The target was an antibiotic biosynthesis monooxygenase from Actinomycetes.

Target sequence: MTHAGLWTVLEHRVEGDDAQRALIDALAVVHERWLPRFPGYHSTQFLASPDGRRVLSIVRWTSEADLASFEASGDHQAVMADVEAALATVPGLLDANLSRFHPVRQVQALTDPTRP

Starting minibinder sequence: MSFLSFFDPTEVYESPRAVVFVLRASPDSDLIILAKENKRGNIKIKYVRKEEFDKHREEILEEFAEEDN

This is the structural model for those sequences.
Amino acid sequence: MTHAGLWTVLEHRVEGDDAQRALIDALAVVHERWLPRFPGYHSTQFLASPDGRRVLSIVRWTSEADLASFEASGDHQAVMADVEAALATVPGLLDANLSRFHPVRQVQALTDPTRP
Amino acid sequence: MSFLSFFDPTEVYESPRAVVFVLRASPDSDLIILAKENKRGNIKIKYVRKEEFDKHREEILEEFAEEDN
């Protein structure tokens, strides 16, 4: 069975609040510049840990095939070069981990308290 | 095919535990990016300043290669 969507989760560790903010700002510029034009791109969410030491970058693609098409596109190298250049501007980067996940199930809050 | 197969690394360091790709963010950058992929497809990344990397290259590479993923 083939799962429809694919999410990439990149977790950065950074030295503190200033690095955390600088990283998110730098990556957001690159994501906004490139990703919305690619078929199947859904969204990017940047999450900042309250202690200032971690950033999660969650990119959601509607299918594995769309992500693979982006990776094979003629623009992919330029996107990655922009990402690498953005990372180079951020002081206090320590390490990161990239994982891939299929979205399988979501439970949502009730918006009407009278519903079961 | 792994995400790392699309990079053009400046160096590939091989050890019994891992294959480490050494990437430079740009030709002018003092940022060195070390990357390795585990058997489940997760990618670990470490950032090192070029001056420190050049000074302690082998120790840094061995230490990163030995880290659990």

All structures here were modeled, so every effect on binding is a prediction rather than a measurement.

Trial 1 made two replacements in the starting binder, which served as the template: Asn42 to Tyr and Arg49 to Val, both on its fourth strand. Asn42 had hydrogen-bonded to target Ser99, while Arg49 had no lasting contact. The pair was computed to be unfavorable. Tyr42 rested against that serine without the bond, and Val49 also stayed clear of the target. The lost polar contact may have mattered, but the two effects could not be separated.

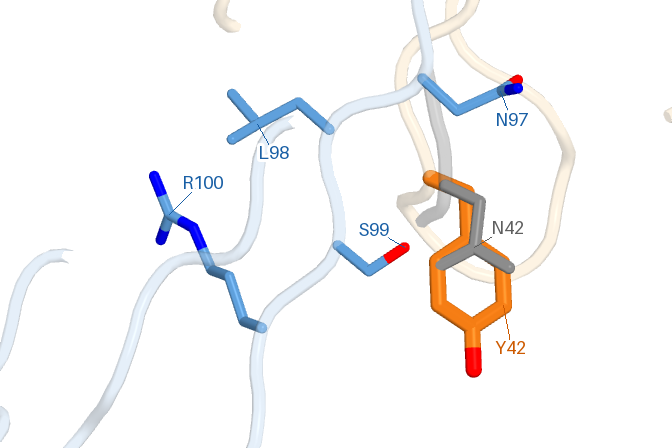
Asn42 to Tyr beside target Asn97 to Arg100, with the old side chain gray, the new one orange and target residues blue. Each close-up shows one of several predicted models, with close polar atoms joined by dashes; the text follows the consensus of the predictions, so the two can differ.

Trial 2 changed Leu31 to Ile and Ile33 to Leu on the binder's third strand. Leu31 had nestled against target Leu87 and Ala88, and Ile33 had grazed target Glu84 and Leu87. The result was computed to be strongly unfavorable. Ile31 lost steady contact and Leu33 only brushed target Leu87, though binder Phe6 reached target His76. Since leucine and isoleucine differ only in branching, shape probably mattered here beyond hydrophobicity.

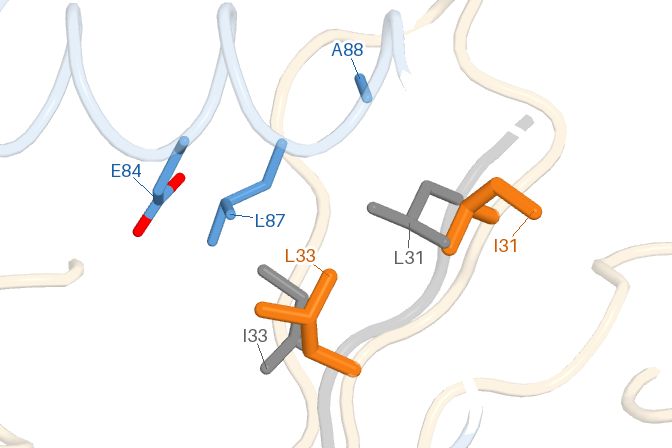
Leu31 to Ile and Ile33 to Leu, with target Glu84, Leu87 and Ala88.

Trial 3 combined two loop replacements, Phe7 to Ala and Ser29 to Gln. Phe7 had lain against target Met80, and Ser29 had skimmed target Ala88. Together they were computed to be neutral, and the template stayed. Ala7 had no steady partner, while the longer Gln29 settled against target Ala85 and Ala88. Either the gain offset the loss or neither contact counted for much.

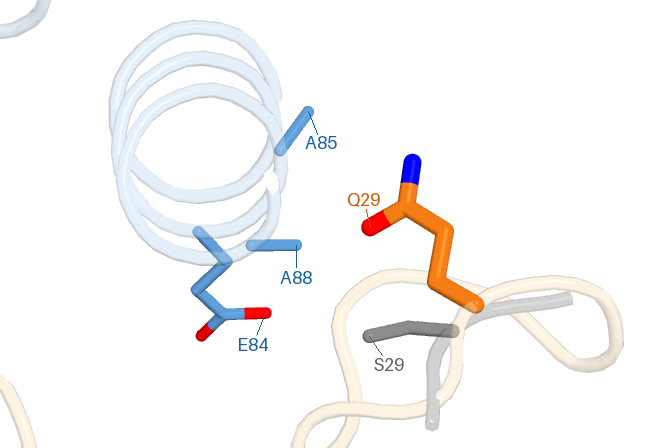
Ser29 to Gln, with target Glu84, Ala85 and Ala88.

In trial 4, Ala25 to Asn in a loop accompanied Lys44 to Asn on the fourth strand. Ala25 had sat against target Glu84, and Lys44 had lightly touched target Ala96 and Asn97. The computed effect was negligible. Asn25 hydrogen-bonded to target Glu84, including through backbone, and Asn44 bonded to target Asn97. Such bonds may only repay the cost of taking polar groups out of water.

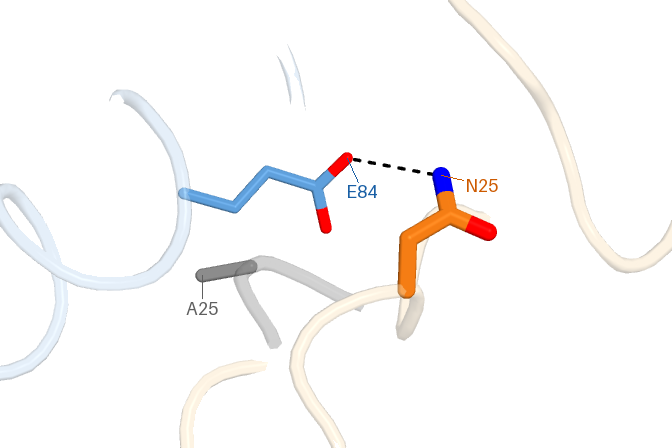
Ala25 to Asn at target Glu84, with the old binder overlaid on the new pose.

Trial 5 tested Phe7 to Ile with Ile43 to Trp. Phe7 had contacted target Met80, while Ile43 had leaned on target Leu98 and paired with it backbone to backbone. This was computed to be about even with the template. Both new residues kept those contacts, and binder Phe6 met target His76. Strand pairing uses main-chain atoms, which may explain why so large a side chain was tolerated.

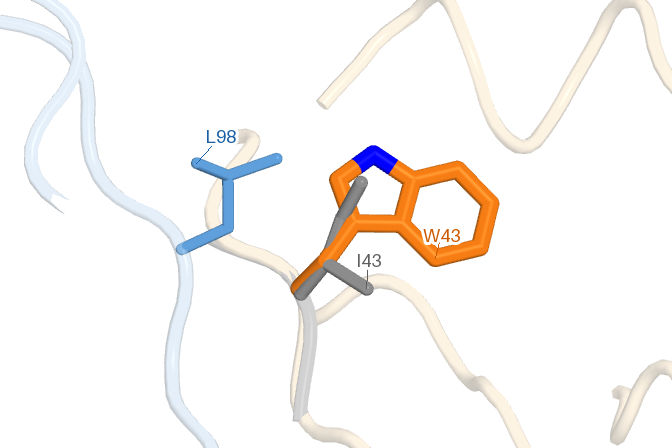
Ile43 to Trp, with target Leu98.

Trial 6 changed Ile43 to Val and Tyr47 to Glu. Ile43 had paired with target Leu98. Tyr47, on the same strand, had hydrogen-bonded to target His12 and the backbone of Leu94, and lain among target His12, Leu87, Leu93, Leu94 and Asp95. The combination was computed to be highly unfavorable. Val43 kept its contacts, and binder Phe6 touched target Ala72. Glu47 retained both bonds and added one to the backbone of target Asp95, but no longer nestled against target His12, Leu87 or Leu94. A carboxylate was probably a poor substitute for a ring among leucines.

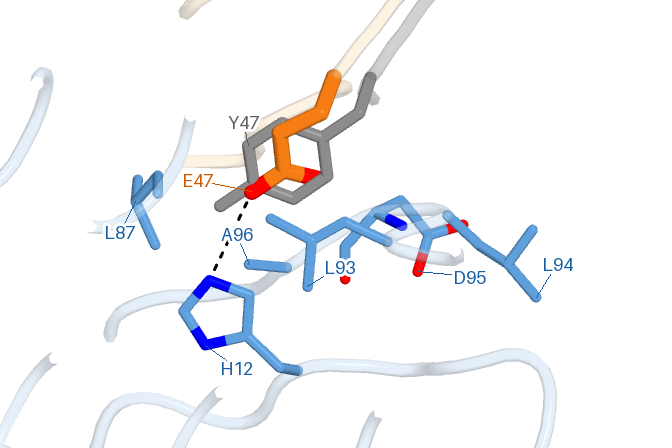
Tyr47 to Glu, with target His12, Leu87 and Leu93 to Ala96.

The replacements in trial 7 were Phe7 to Leu and Ala25 to Thr, at positions that had touched target Met80 and Glu84, respectively. They were computed to be neutral. Each new side chain kept the same partner, and binder Phe3 added a contact with target His76. Both loop sites seemed to accept modest changes in size.

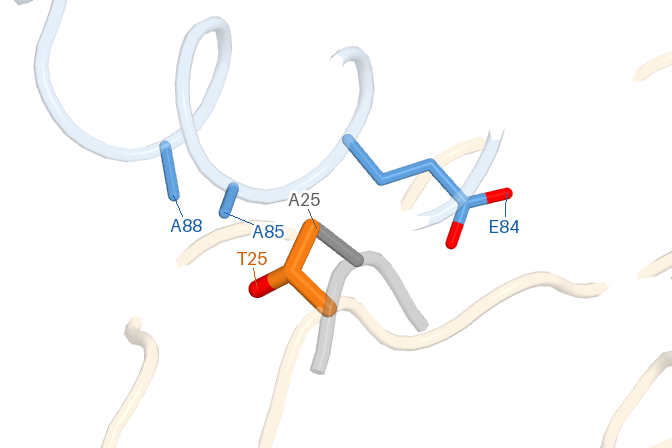
Ala25 to Thr, with target Glu84, Ala85 and Ala88.

Trial 8 paired Tyr47 to Gly with Arg49 to Ile. Tyr47 had bridged target His12, Leu87 and the stretch from Leu93 to Asp95, whereas Arg49 had held no steady contact. The outcome was computed to be severely unfavorable. The binder could not be placed reliably, so no new contacts could be read. Glycine removes the ring and tends to destabilize strands, a plausible cause, although Ile49 may have contributed.

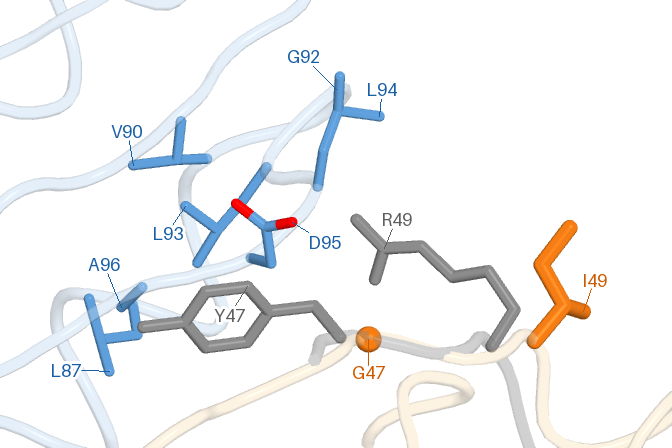
Tyr47 to Gly and Arg49 to Ile, with target Leu87, Val90 and Gly92 to Ala96.

Trial 9 took Phe7 to Leu and Leu31 to Asn. The former had rested on target Met80, the latter on target Leu87 and Ala88. This pairing was computed to be unfavorable. Leu7 kept its partner and binder Leu23 met target Glu84, while Asn31 traded nonpolar contact for hydrogen bonds to the backbone of target Ala88 and Val90. Because Leu7 had been tolerated in trial 7, that trade was the likelier cause.

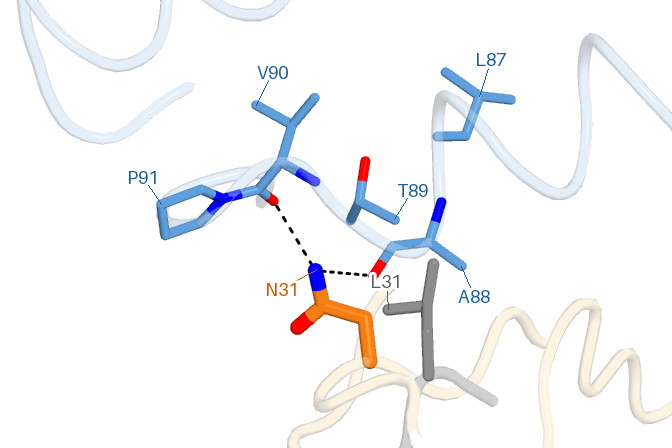
Leu31 to Asn, with target Leu87 to Pro91.

Trial 10 introduced Arg24 to Gln in a loop and Asn42 to Asp. Arg24 had grazed target Glu84, and Asn42 had hydrogen-bonded to target Ser99. The pair was computed to be favorable and was carried forward as the template. Gln24 still only grazed that glutamate, Asp42 lay against target Asn97 and Ser99 without the bond, and binder Phe6 gained target His76. The Ser99 bond thus looked dispensable. Added negative charge near target Arg100 might have helped, but the contacts did not clearly explain the gain or single out either replacement.

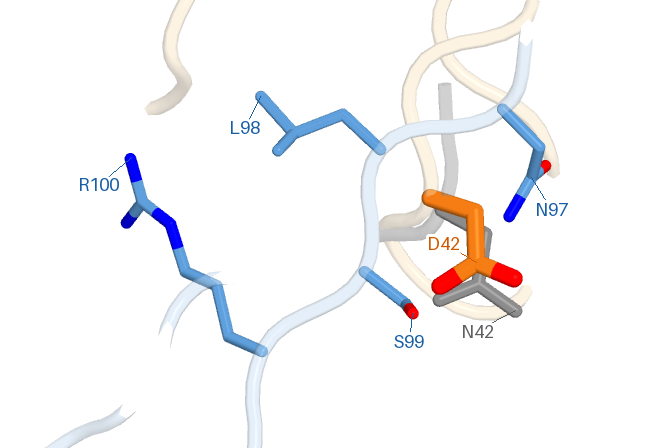
Asn42 to Asp, with target Asn97 to Arg100.

Trial 11 changed Phe3 to Tyr and Phe7 to Met near the binder's N terminus. In the new template, Phe3 had touched target Leu98 and Phe7 target Met80. No appreciable change was computed. Tyr3 spread across target Glu71, Leu98 and Arg100, while Met7 made no lasting contact. This loop seemed able to rearrange at little cost.

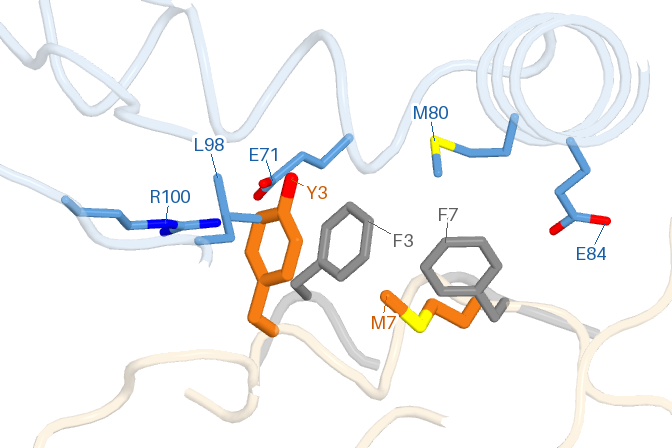
Phe3 to Tyr and Phe7 to Met, with target Glu71, Met80, Glu84, Leu98 and Arg100.

Trial 12 brought Ile33 to Tyr and Ile45 to Leu. Ile33 had pressed against target Glu84, and Ile45 had both touched target Ala96 and paired with its backbone. The result was computed to be unfavorable. Tyr33 added a hydrogen bond to target Glu84 and Leu45 kept its contacts, but binder Ala25 lost target Ala85. The contacts explained little, though losing two strand-favoring isoleucines may have weakened the binder's sheet.

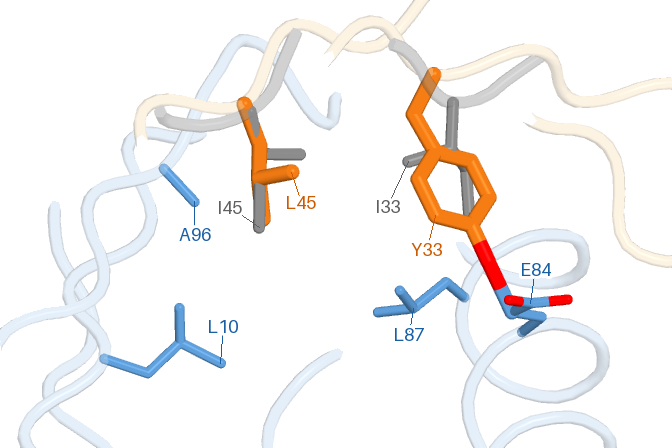
Ile45 to Leu and Ile33 to Tyr, with target Leu10, Glu84, Leu87 and Ala96.

In trial 13, Phe3 to Tyr came with Phe6 to Gly. Phe3 had contacted target Leu98, and Phe6 had covered target Glu71, Ala72 and His76. The computed effect was neutral. Tyr3 lay against target Met80 and Leu98, Gly6 only skimmed target His76, Gln77 and Met80, and binder Ala25 left target Ala85. The ring at position 6 appeared nonessential, at least alongside Tyr3.

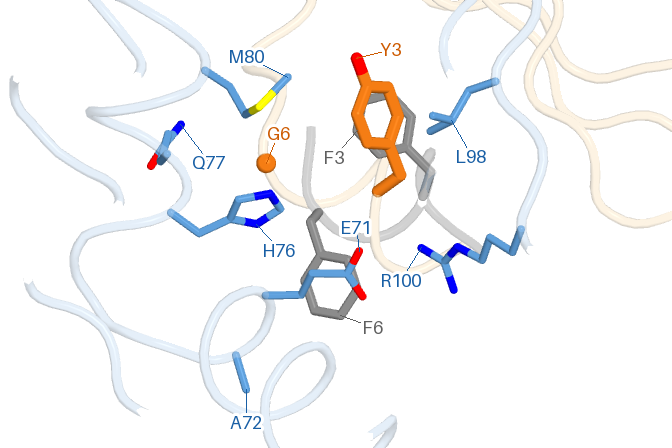
Phe3 to Tyr and Phe6 to Gly, with target Glu71, Ala72, His76, Met80 and Leu98.

Trial 14 combined Phe7 to Pro with Ile33 to Leu, whose original side chains had met target Met80 and Glu84, respectively. These replacements were computed to be unfavorable. Pro7 kept its partner, but Leu33 only brushed its own. Binder Tyr47 gained target Ala96, while binder Phe6 lost target Glu71 and His76, and binder Ala25 lost target Ala85. Proline may have constrained the loop, or leucine may have fitted poorly, as suspected in trial 2.

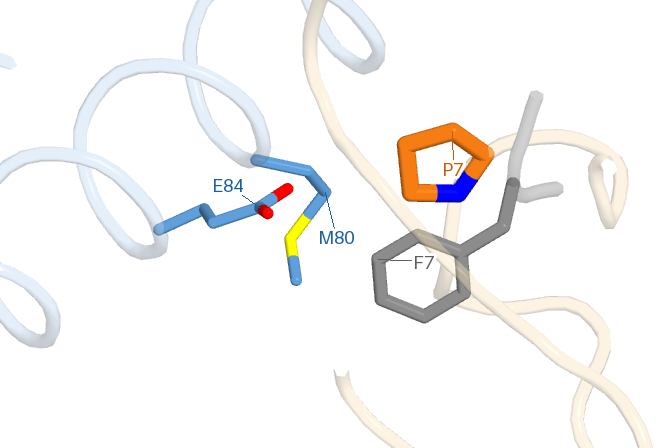
Phe7 to Pro, with target Met80 and Glu84.

Trial 15 tried Leu23 to Phe on the second strand and Lys44 to Ile. Leu23 had grazed target Glu84, and Lys44 had lain along target Asn97 and hydrogen-bonded to it. The design was computed to be level with the template. Phe23 remained peripheral, Ile44 only brushed target Ala96 and Asn97, and binder Ala25 slipped off target Ala85. Together with trial 4, this suggested that the Asn97 bond contributed little.

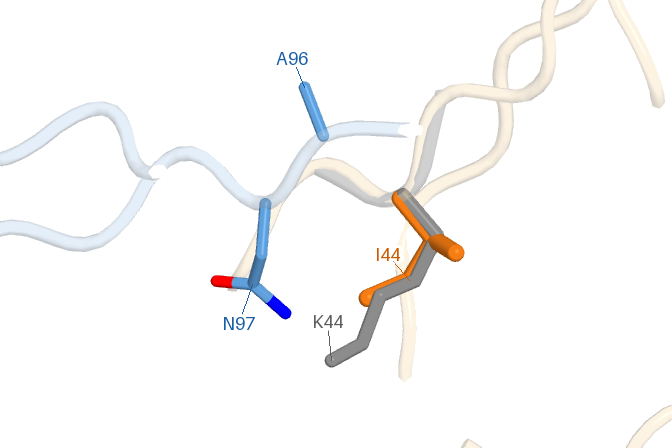
Lys44 to Ile, with target Ala96 and Asn97.

Trial 16 changed Phe7 to Ile and Ala25 to Pro. Phe7 had rested on target Met80, and Ala25 on target Glu84 and Ala85. The pair was computed to be favorable, and both replacements entered the template. Ile7 kept its partner, Pro25 sat against target Glu84 and Ala88, and binder Phe6 lost target His76. Proline may have stiffened its loop while presenting a compact nonpolar ring to the target helix. Ile7 had appeared in neutral trial 5, which pointed toward Pro25 without isolating it.

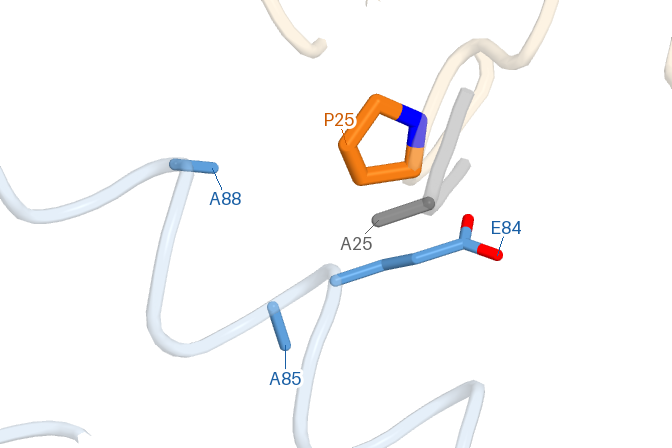
Ala25 to Pro, with target Glu84, Ala85 and Ala88.

Trial 17 made the replacements Phe6 to Leu and Ser29 to Arg. Phe6 had contacted target Glu71 and Ala72, while Ser29 had skimmed target Ala88. The outcome was computed to be unfavorable. Leu6 kept only the glutamate, Arg29 leaned on the alanine, and binder Ile7 lost target Met80. Since glycine had been tolerated at position 6, a smaller side chain alone was an unlikely explanation, and the contacts left the cause open.

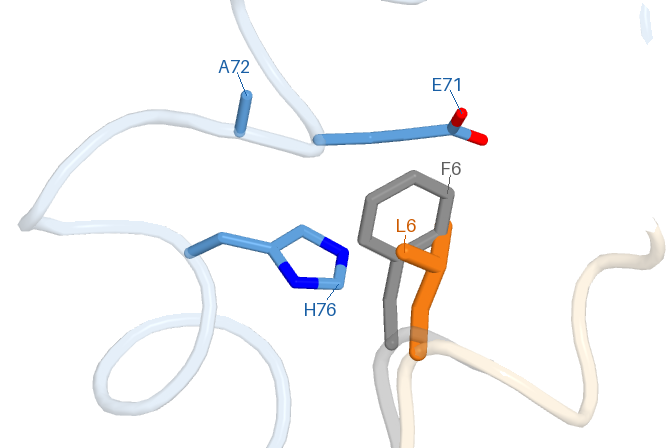
Phe6 to Leu, with target Glu71, Ala72 and His76.

Trial 18 changed Leu31 to Phe and Tyr47 to Phe. Leu31 had fitted against target Leu87 and Ala88, while Tyr47 had hydrogen-bonded to target His12 and lain against it and target Leu93 to Asp95. This was computed to be strongly unfavorable. Phe31 only grazed target Leu87, Val90 and Gly92. Phe47 kept its ring contacts and backbone pairing and reached target Leu87, but lacked the hydroxyl to bond with target His12. Binder Phe6 regained target His76. The missing bond, a poor fit at position 31, or both could have been responsible.

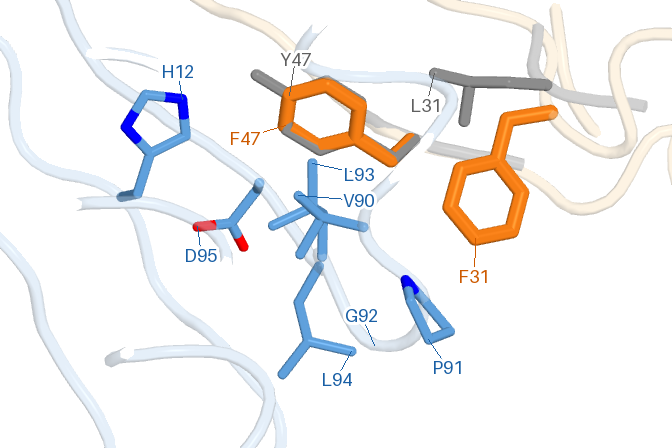
Tyr47 to Phe and Leu31 to Phe, with target His12 and Val90 to Asp95.

The best design overall came from trial 16 and carried Ile7, Gln24, Pro25 and Asp42. It was computed to be far more favorable than the start, with a confidently modeled interface.

Final sequence: MSFLSFIDPTEVYESPRAVVFVLQPSPDSDLIILAKENKRGDIKIKYVRKEEFDKHREEILEEFAEEDN

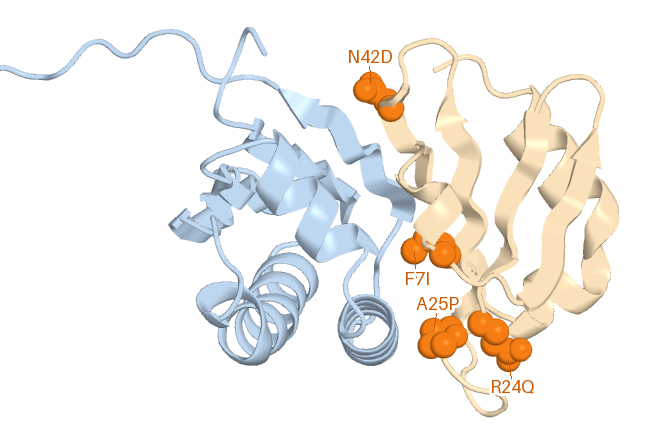
The whole final complex, with the target pale blue, the binder pale orange and side chains that differ from the start as orange spheres.

For this target, the predictions favored a binder strand whose residues 43, 45 and 47 paired with the backbone of target Leu98, Ala96 and Leu94. Tyrosine suited binder position 47, offering both a ring for the surface around target Leu93 and a hydroxyl for target His12. Leucine suited position 31, against target Leu87 and Ala88. Every trial that replaced either was computed to be unfavorable, as were those that changed binder Ile33 or Ile45, although each involved a second replacement.

Around that core, the predictions favored binder Pro25 against the target helix at Glu84 and Ala88, together with Ile7 at target Met80, and binder Asp42 beside target Asn97 and Ser99, together with Gln24. Binder positions 3, 7 and 44 were fairly permissive, and position 43 accepted tryptophan. The changes to avoid were trading close nonpolar fit for extra hydrogen bonds and assuming that similar hydrophobic side chains were interchangeable in the core.